A tyrosine near the end of the target chain is the landmark of this binding site, offering a binder both an aromatic ring to lean on and a backbone to hydrogen-bond with. The target is a STAS (sulfate transporter/antisigma-factor antagonist) protein from Magnetobacterium, and the binder is a 112-residue nanobody. Every structure and outcome here is a computed prediction, not a laboratory measurement.

The target sequence: MLVNMERNKTMHRLTVDGEMTIVNAVELKKVFVDSLEGCSEVEVDLSRVSEFDSAGFQLLLALKLATQKQNKGFRVTAHSPSTTQALKLYNMKGEF

The starting nanobody: EVQLVESGGGLVQAGGSLRLSCVASGIILSANLIAWYRQPPGNERDWVATIVDGEPLDADSVKGRFTVSRDNAKNTLYLQMNSLEPEDTATYYCWDFNRKIWGQGTLVTVSS

This is the structural model for those sequences.
Amino acid sequence: MLVNMERNKTMHRLTVDGEMTIVNAVELKKVFVDSLEGCSEVEVDLSRVSEFDSAGFQLLLALKLATQKQNKGFRVTAHSPSTTQALKLYNMKGEF
Amino acid sequence: EVQLVESGGGLVQAGGSLRLSCVASGIILSANLIAWYRQPPGNERDWVATIVDGEPLDADSVKGRFTVSRDNAKNTLYLQMNSLEPEDTATYYCWDFNRKIWGQGTLVTVSS
Repeated sequence: MLVNMERNKTMHRLTVDGEMTIVNAVELKKVFVDSLEGCSEVEVDLSRVSEFDSAGFQLLLALKLATQKQNKGFRVTAHSPSTTQALKLYNMKGEF
Repeated sequence: EVQLVESGGGLVQAGGSLRLSCVASGIILSANLIAWYRQPPGNERDWVATIVDGEPLDADSVKGRFTVSRDNAKNTLYLQMNSLEPEDTATYYCWDFNRKIWGQGTLVTVSS
């Protein structure tokens, strides 16, 4: 699992390549928390996510919550087949 | 066996309040990702609110009016609904993301 962060002025863009699952949750959480420093907006690109379970989903929710508490923008810019399928199952496509 | 049982629904006037409960058995609520959903008549089930890392997160459609909370000693998830409007009329459900199970639901009807 690899997460790339690009900084574009006050916006941080995260690209997740690989699995967003219980196996990688601790590492991914650390990267997500670090991404909030020094920005007013966070964008997440999930297009390269190969596997996505409820632990990965919980991390995405936690990031959304953290941005709201800090009055920062948040959006998901792209999805993979795995994240699309999960959000459809959860009836949450409109929230990400 | 794992069960989620919702209660507290009923008929309420617009502008009123209700508190819903979701009692879990067979699982520990704080160890699972549990959310409130609602199904308006003739529509799909939509997410309403979830606790994430001990903090409430609500959907934009109910922002600031509904508050989710949890009582770990009672293994119960709550939904405090304030400033209710007729558009909030729905059957309200608990959903466990980990086990992919629904409760049976509790009906909320908001009259004008």

Residues are numbered sequentially along each chain, not by an antibody scheme. That tyrosine is target Tyr90, part of a mostly helical surface, and it meets the nanobody's framework residue Tyr37. Each variant is compared with the template, the best design up to that point.

Is the variant with p.Val52Leu and p.Phe97Val predicted to hold onto the target as well as before? No, it holds on far less well. In the template, Val52 in CDR2 rests against target Leu61 and Ala62, while Phe97 in CDR3 touches target Phe57, Tyr90 and Met92. The variant has no reliable placement on the target. Crowding by leucine or the loss of the ring could be responsible, but the pair cannot tell us which.

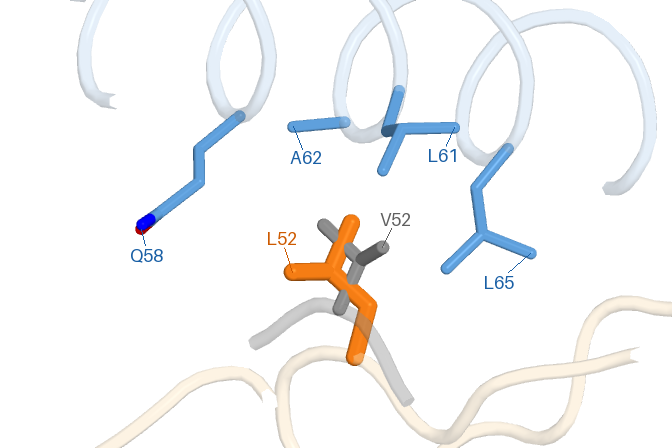
Binder p.Val52Leu beside target Leu61 and Ala62, with the old side chain gray, the new one orange and target residues blue. Only one of the repeated predictions is pictured each time, with dashes for its possible hydrogen bonds; some don't hold up in repeat predictions, and the text doesn't count them.

Does p.Glu55Arg hurt or help predicted binding? Neither. The binder's Glu55, in CDR2, lies against target Leu65 and forms a salt bridge with Lys69. Arginine touches both, although it brings a positive charge close to the lysine. Its long side chain may make up in contact what it loses in charge pairing. The template stays as it is.

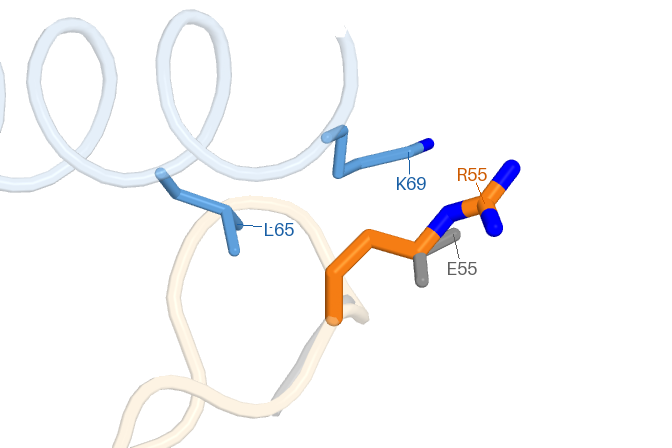
Binder p.Glu55Arg with target Leu65 and Lys69.

If p.Glu55Ser went into the binder, would the modelled complex be more or less stable? About equally stable. Serine gives up the Leu65 contact and replaces the salt bridge with a hydrogen bond to target Lys69. This template apparently manages without the charge pair, but there is no gain, so Glu55 stays.

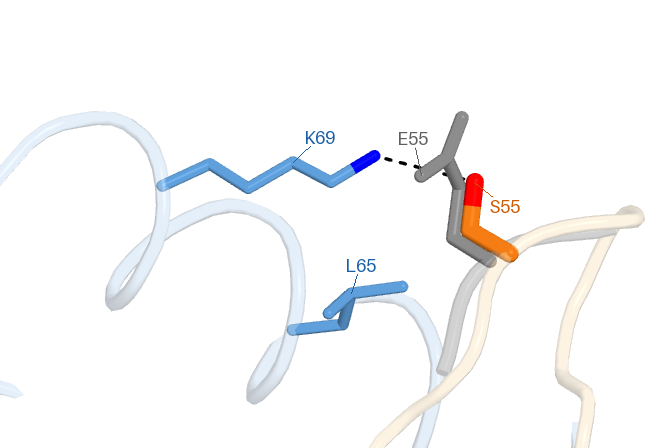
Binder p.Glu55Ser with target Leu65 and Lys69.

What do p.Leu57Phe and p.Asn98Ser do to the predicted strength of the complex? They strengthen it. The binder's Leu57, in CDR2, touches target Leu61 and Leu65, and phenylalanine keeps both while also reaching Lys64. In CDR3, Asn98 hydrogen-bonds to target Ser54, which the shorter serine only grazes. The broader ring is a plausible source of the gain, though neither substitution is tested alone. Both enter the template.

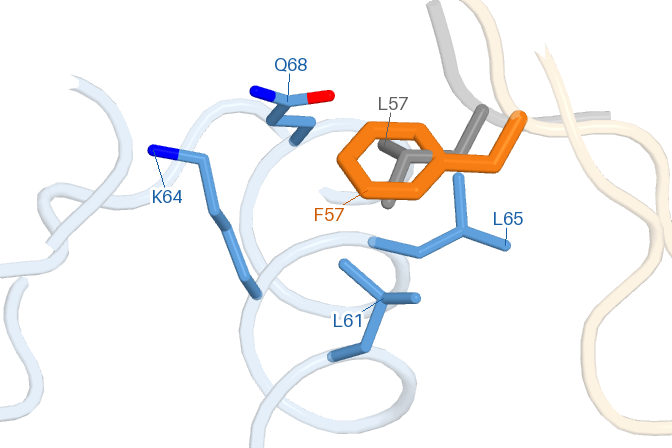
Binder p.Leu57Phe among target Leu61, Lys64, Leu65 and Gln68.

Do p.Leu33Gln and p.Phe97Ala improve the expected affinity? No, it drops sharply. The binder's Leu33, in CDR1, lies against target Phe57 and Gln58, so it shares the target's phenylalanine with Phe97. With one side chain made polar and the other cut to a methyl group, the model cannot settle on a binding arrangement. Both changes plausibly strip nonpolar cover from the same patch.

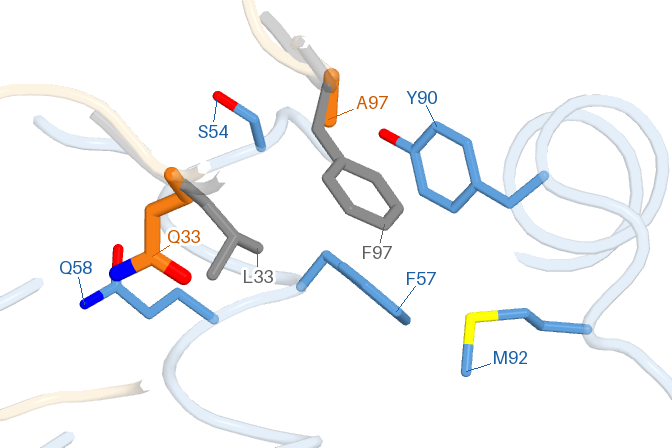
Binder p.Leu33Gln and p.Phe97Ala laid onto the template's pose, near target Phe57, Gln58, Tyr90 and Met92.

How would p.Glu55Arg change the modelled interaction now that the template carries Phe57 and Ser98? It would weaken it greatly. The binder gives up its salt bridge to target Lys69 and no longer docks convincingly. Charge repulsion alone is a poor explanation, because the same arginine is tolerated in the starting design. The contacts do not explain the difference, but a harmless substitution evidently need not stay harmless when other positions change.

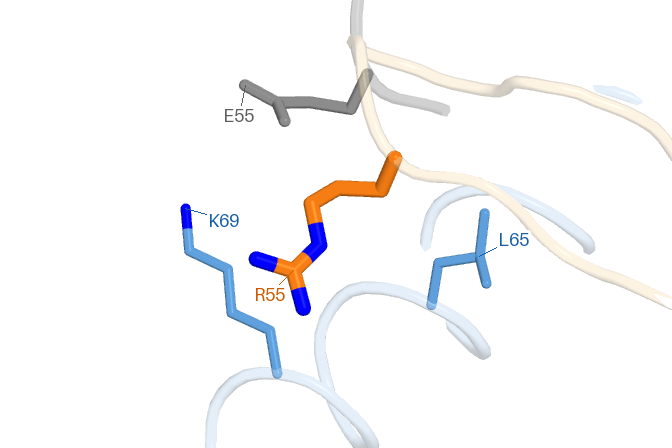
Binder p.Glu55Arg in the updated template, with target Leu65 and Lys69.

Does the p.Asp53Ala variant keep its predicted grip on the target? No, it holds on much less well. In this template, Asp53 in CDR2 hydrogen-bonds to target Gln58. Alanine's side chain cannot make that bond, and the binder's position becomes uncertain. Aspartates often stabilize turns, so the loop's shape may suffer too.

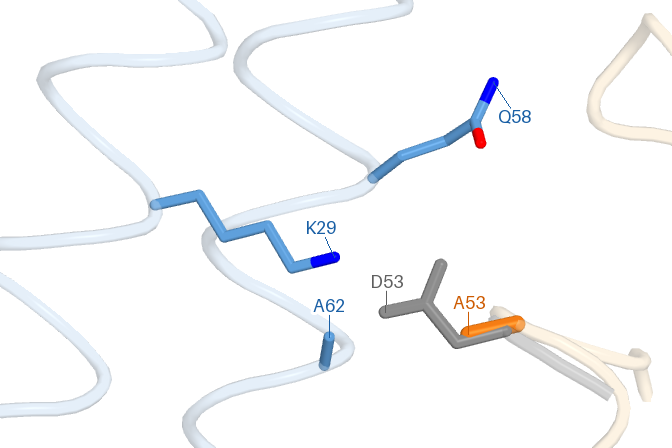
Binder p.Asp53Ala near target Lys29, Gln58 and Ala62.

Does p.Leu33Ile help or hurt binding in the prediction? It hurts badly. Leucine's fit against target Phe57 and Gln58 gives way to a complex the model cannot place with confidence. Isoleucine is the same size and similarly nonpolar, but branches closer to the backbone, which suggests that shape matters here.

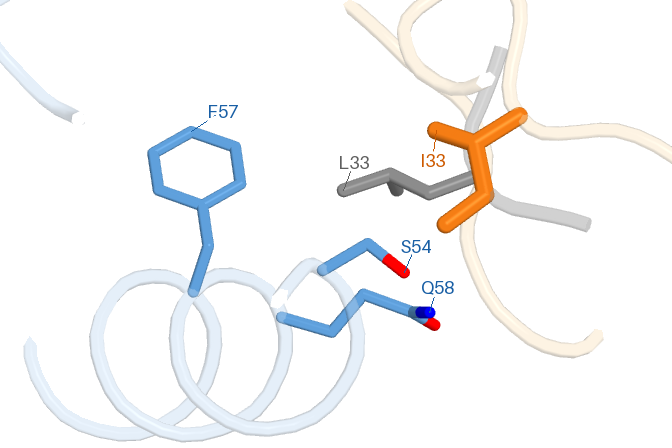
Binder p.Leu33Ile with target Ser54, Phe57 and Gln58.

With p.Phe97Ile in the binder, would the computed complex be more or less stable? Much less stable. No dependable arrangement replaces the ring's contacts with target Phe57, Tyr90 and Met92. This time position 97 changes alone and stays hydrophobic, so the likely need is for a broad, flat side chain that can span all three partners.

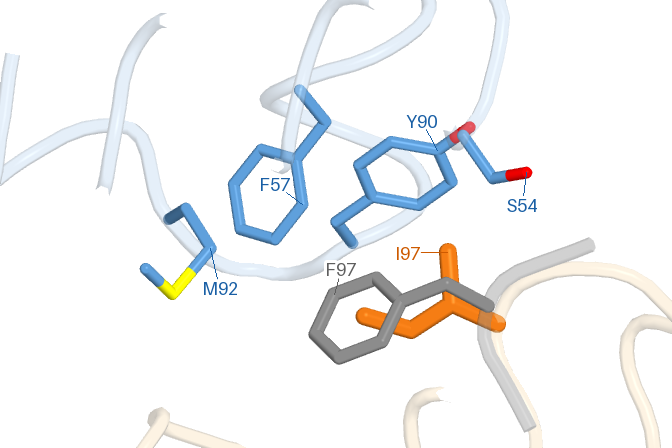
Binder p.Phe97Ile with target Ser54, Phe57, Tyr90 and Met92.

What does p.Leu33Asn do to the complex's predicted strength? It weakens it severely. Asparagine branches at the same point as leucine, but would present a polar amide to target Phe57, and the model again finds no convincing fit. Together with the isoleucine variant, this suggests that binder position 33 needs both leucine's shape and its nonpolar character.

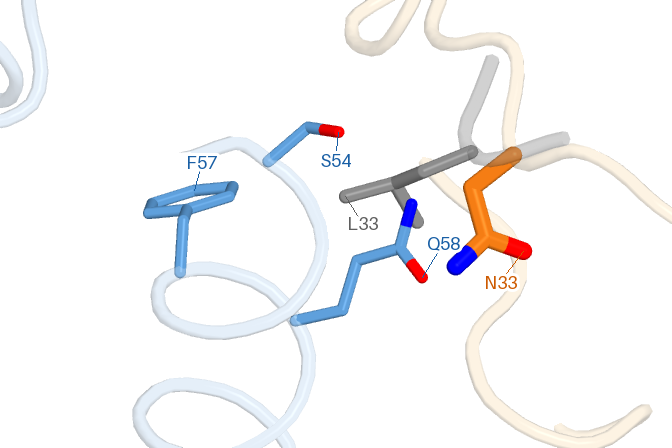
Binder p.Leu33Asn with target Ser54, Phe57 and Gln58.

Is affinity expected to improve with p.Phe57Val and p.Phe97Ser? No, it falls a long way. The binder loses two rings at once, one lying on target Leu61, Lys64 and Leu65 and the other on target Phe57, Tyr90 and Met92. Its placement becomes unreliable. The smaller side chains probably leave both patches poorly covered, though their shares of the loss cannot be separated.

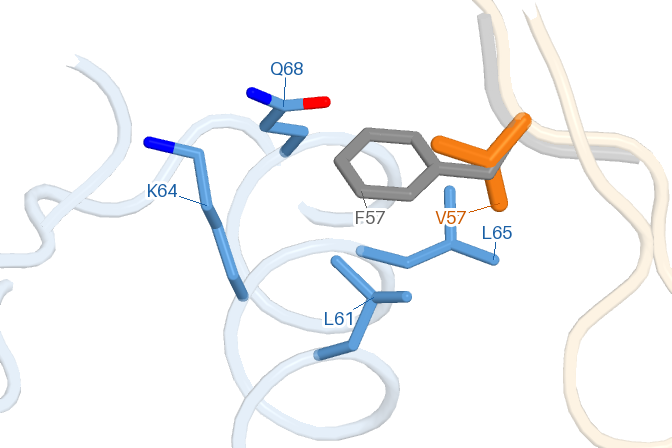
Binder p.Phe57Val, with the variant laid onto the template's pose, near target Leu61, Lys64, Leu65 and Gln68.

How would p.Thr50Met change the predicted interaction? It would strengthen it. The binder's Thr50, in CDR2, only brushes target Leu61, whereas methionine makes solid contact with both Leu61 and Met92. A longer, flexible, nonpolar side chain seems to fill space that threonine leaves open between them. Met50 joins the template.

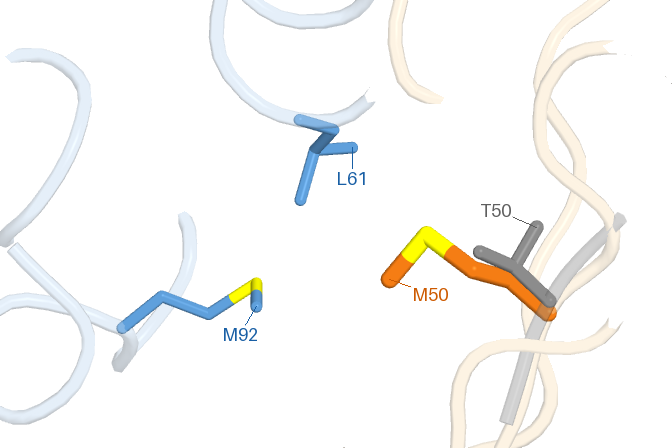
Binder p.Thr50Met with target Leu61 and Met92.

Does the p.Ala59Gln variant hold onto the target as well as before in the model? Yes, and even better. Neither alanine nor glutamine at this CDR2 position makes a lasting contact with the target, and a hydrogen bond from binder Asp46 to target Asn91 disappears. The contacts do not account for the gain, which may be indirect. Gln59 is carried forward.

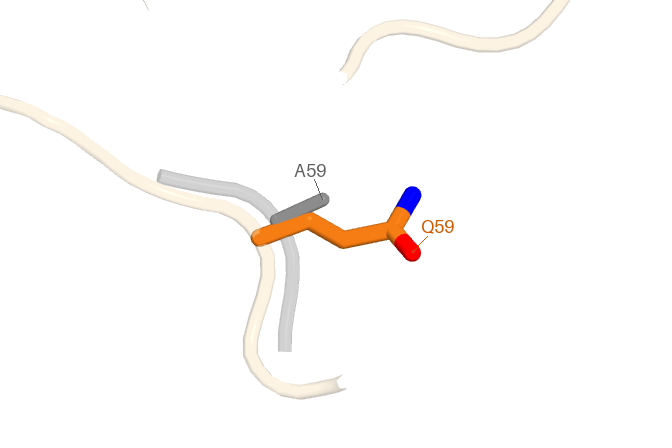
Binder p.Ala59Gln, with no target residue close enough to be drawn.

Does p.Phe97Glu hurt or help the expected binding? It hurts a great deal. Glutamate removes the ring and would put a negative charge among target Phe57, Tyr90 and Met92, none of which can balance it. The model has no trustworthy position for this binder, consistent with a patch that prefers a large aromatic partner.

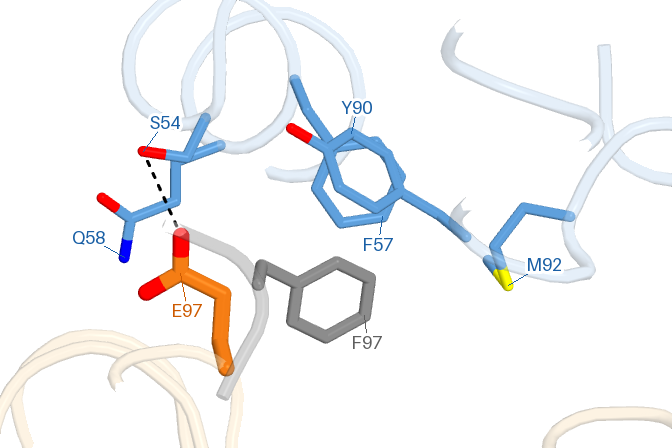
Binder p.Phe97Glu with target Ser54, Phe57, Gln58, Tyr90 and Met92.

If p.Trp95Val went in, would the predicted complex gain or lose stability? It would be far less stable. The binder's Trp95, in CDR3, makes only glancing contact with target Tyr90, and valine has no consistent target contact. Binder Ser98 even gains a hydrogen bond to target Ser54. So small a change in contacts hardly explains the loss, and tryptophan may instead be bracing neighbouring binder residues.

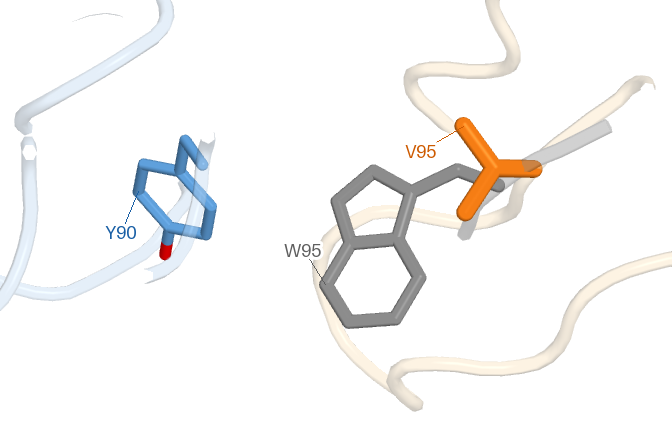
Binder p.Trp95Val beside target Tyr90.

What do p.Asp53Ile and p.Phe57Thr do to the strength of the modelled complex? They weaken it. By now the binder's Asp53 only skims target Gln58 and Ala62, while isoleucine presses against both and hydrogen-bonds to Gln58 through its backbone. At binder position 57, the ring's contacts with target Leu61 and Lys64 give way to threonine touching Leu65. Binder Met50 picks up Leu61, and Val52 picks up Leu65. The new contacts may not repay the loss of the ring, but either substitution could be at fault.

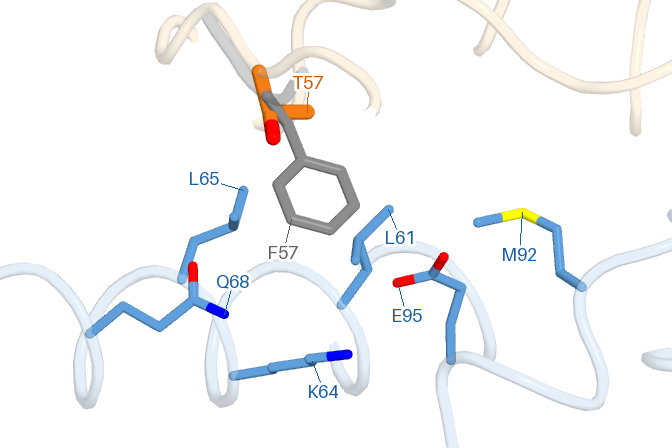
Binder p.Phe57Thr near target Leu61, Lys64, Leu65 and Gln68.

Does p.Phe57Glu improve the binder's predicted affinity? No, it drops steeply. Glutamate leaves target Leu61 and Lys64, touches Leu65 and forms a salt bridge with Lys69. Again binder Met50 gains Leu61 and Val52 gains Leu65, but Met50 loses target Met92, and Tyr37 no longer lies against target Tyr90. The interface appears to shift away from its landmark tyrosine, a cost that a new salt bridge does not seem to cover.

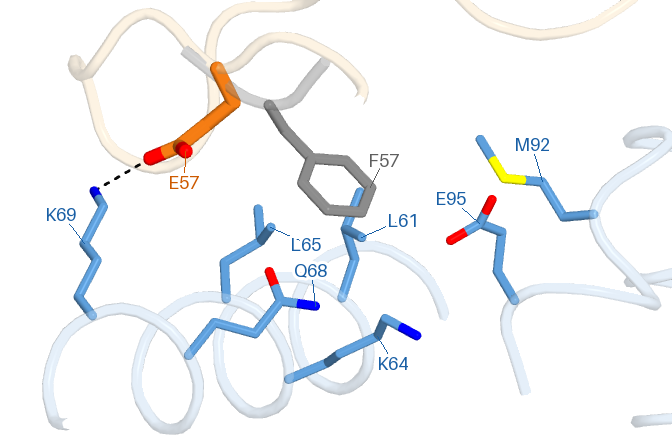
Binder p.Phe57Glu near target Leu61, Lys64, Leu65 and Lys69.

The best design overall carries p.Thr50Met, p.Leu57Phe, p.Ala59Gln and p.Asn98Ser. It is predicted to bind far better than the starting nanobody, and its interface is modelled with confidence.

The final sequence: EVQLVESGGGLVQAGGSLRLSCVASGIILSANLIAWYRQPPGNERDWVAMIVDGEPFDQDSVKGRFTVSRDNAKNTLYLQMNSLEPEDTATYYCWDFSRKIWGQGTLVTVSS

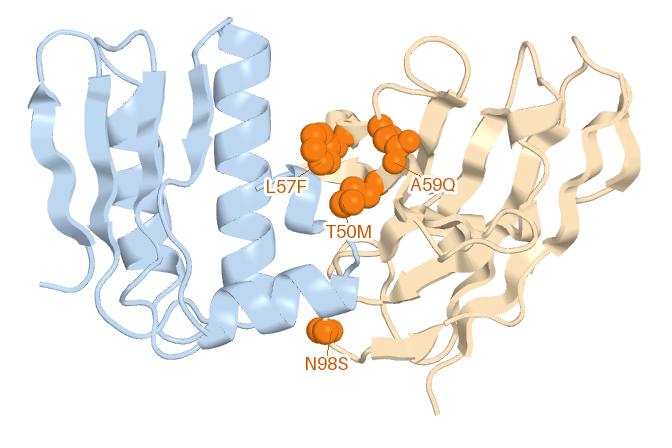
The whole final complex, with the target pale blue, the binder pale orange and the side chains that differ from the start as orange spheres.

The predictions favor a binder that covers this target's nonpolar patches with well-fitted side chains. Target Phe57, Tyr90 and Met92 want an aromatic ring at binder position 97, with leucine at 33 against target Phe57 and Gln58. Along the target's Leu61 helix, the favored binder residues are phenylalanine at 57 and valine at 52, with methionine at 50 reaching across to target Met92.

Around that core, the final model has binder Tyr37 against target Tyr90 and hydrogen-bonded to its backbone, Arg45 bonded through its own backbone to Asn91, Trp47 against Met92 and Glu95, and Lys100 against Leu89. These positions are never varied, so their importance is untested. Binder Glu55, paired with target Lys69, and Asp53, near target Gln58, are the safer choices at their positions. Trp95 and Gln59 are favored despite little or no direct contact.

The predictions argue against shrinking or charging either of the binder's phenylalanines at 57 and 97, and against changing the branching or polarity of Leu33. They also warn against trading a well-seated ring for a salt bridge, or assuming that a substitution tolerated in one template will be tolerated in the next.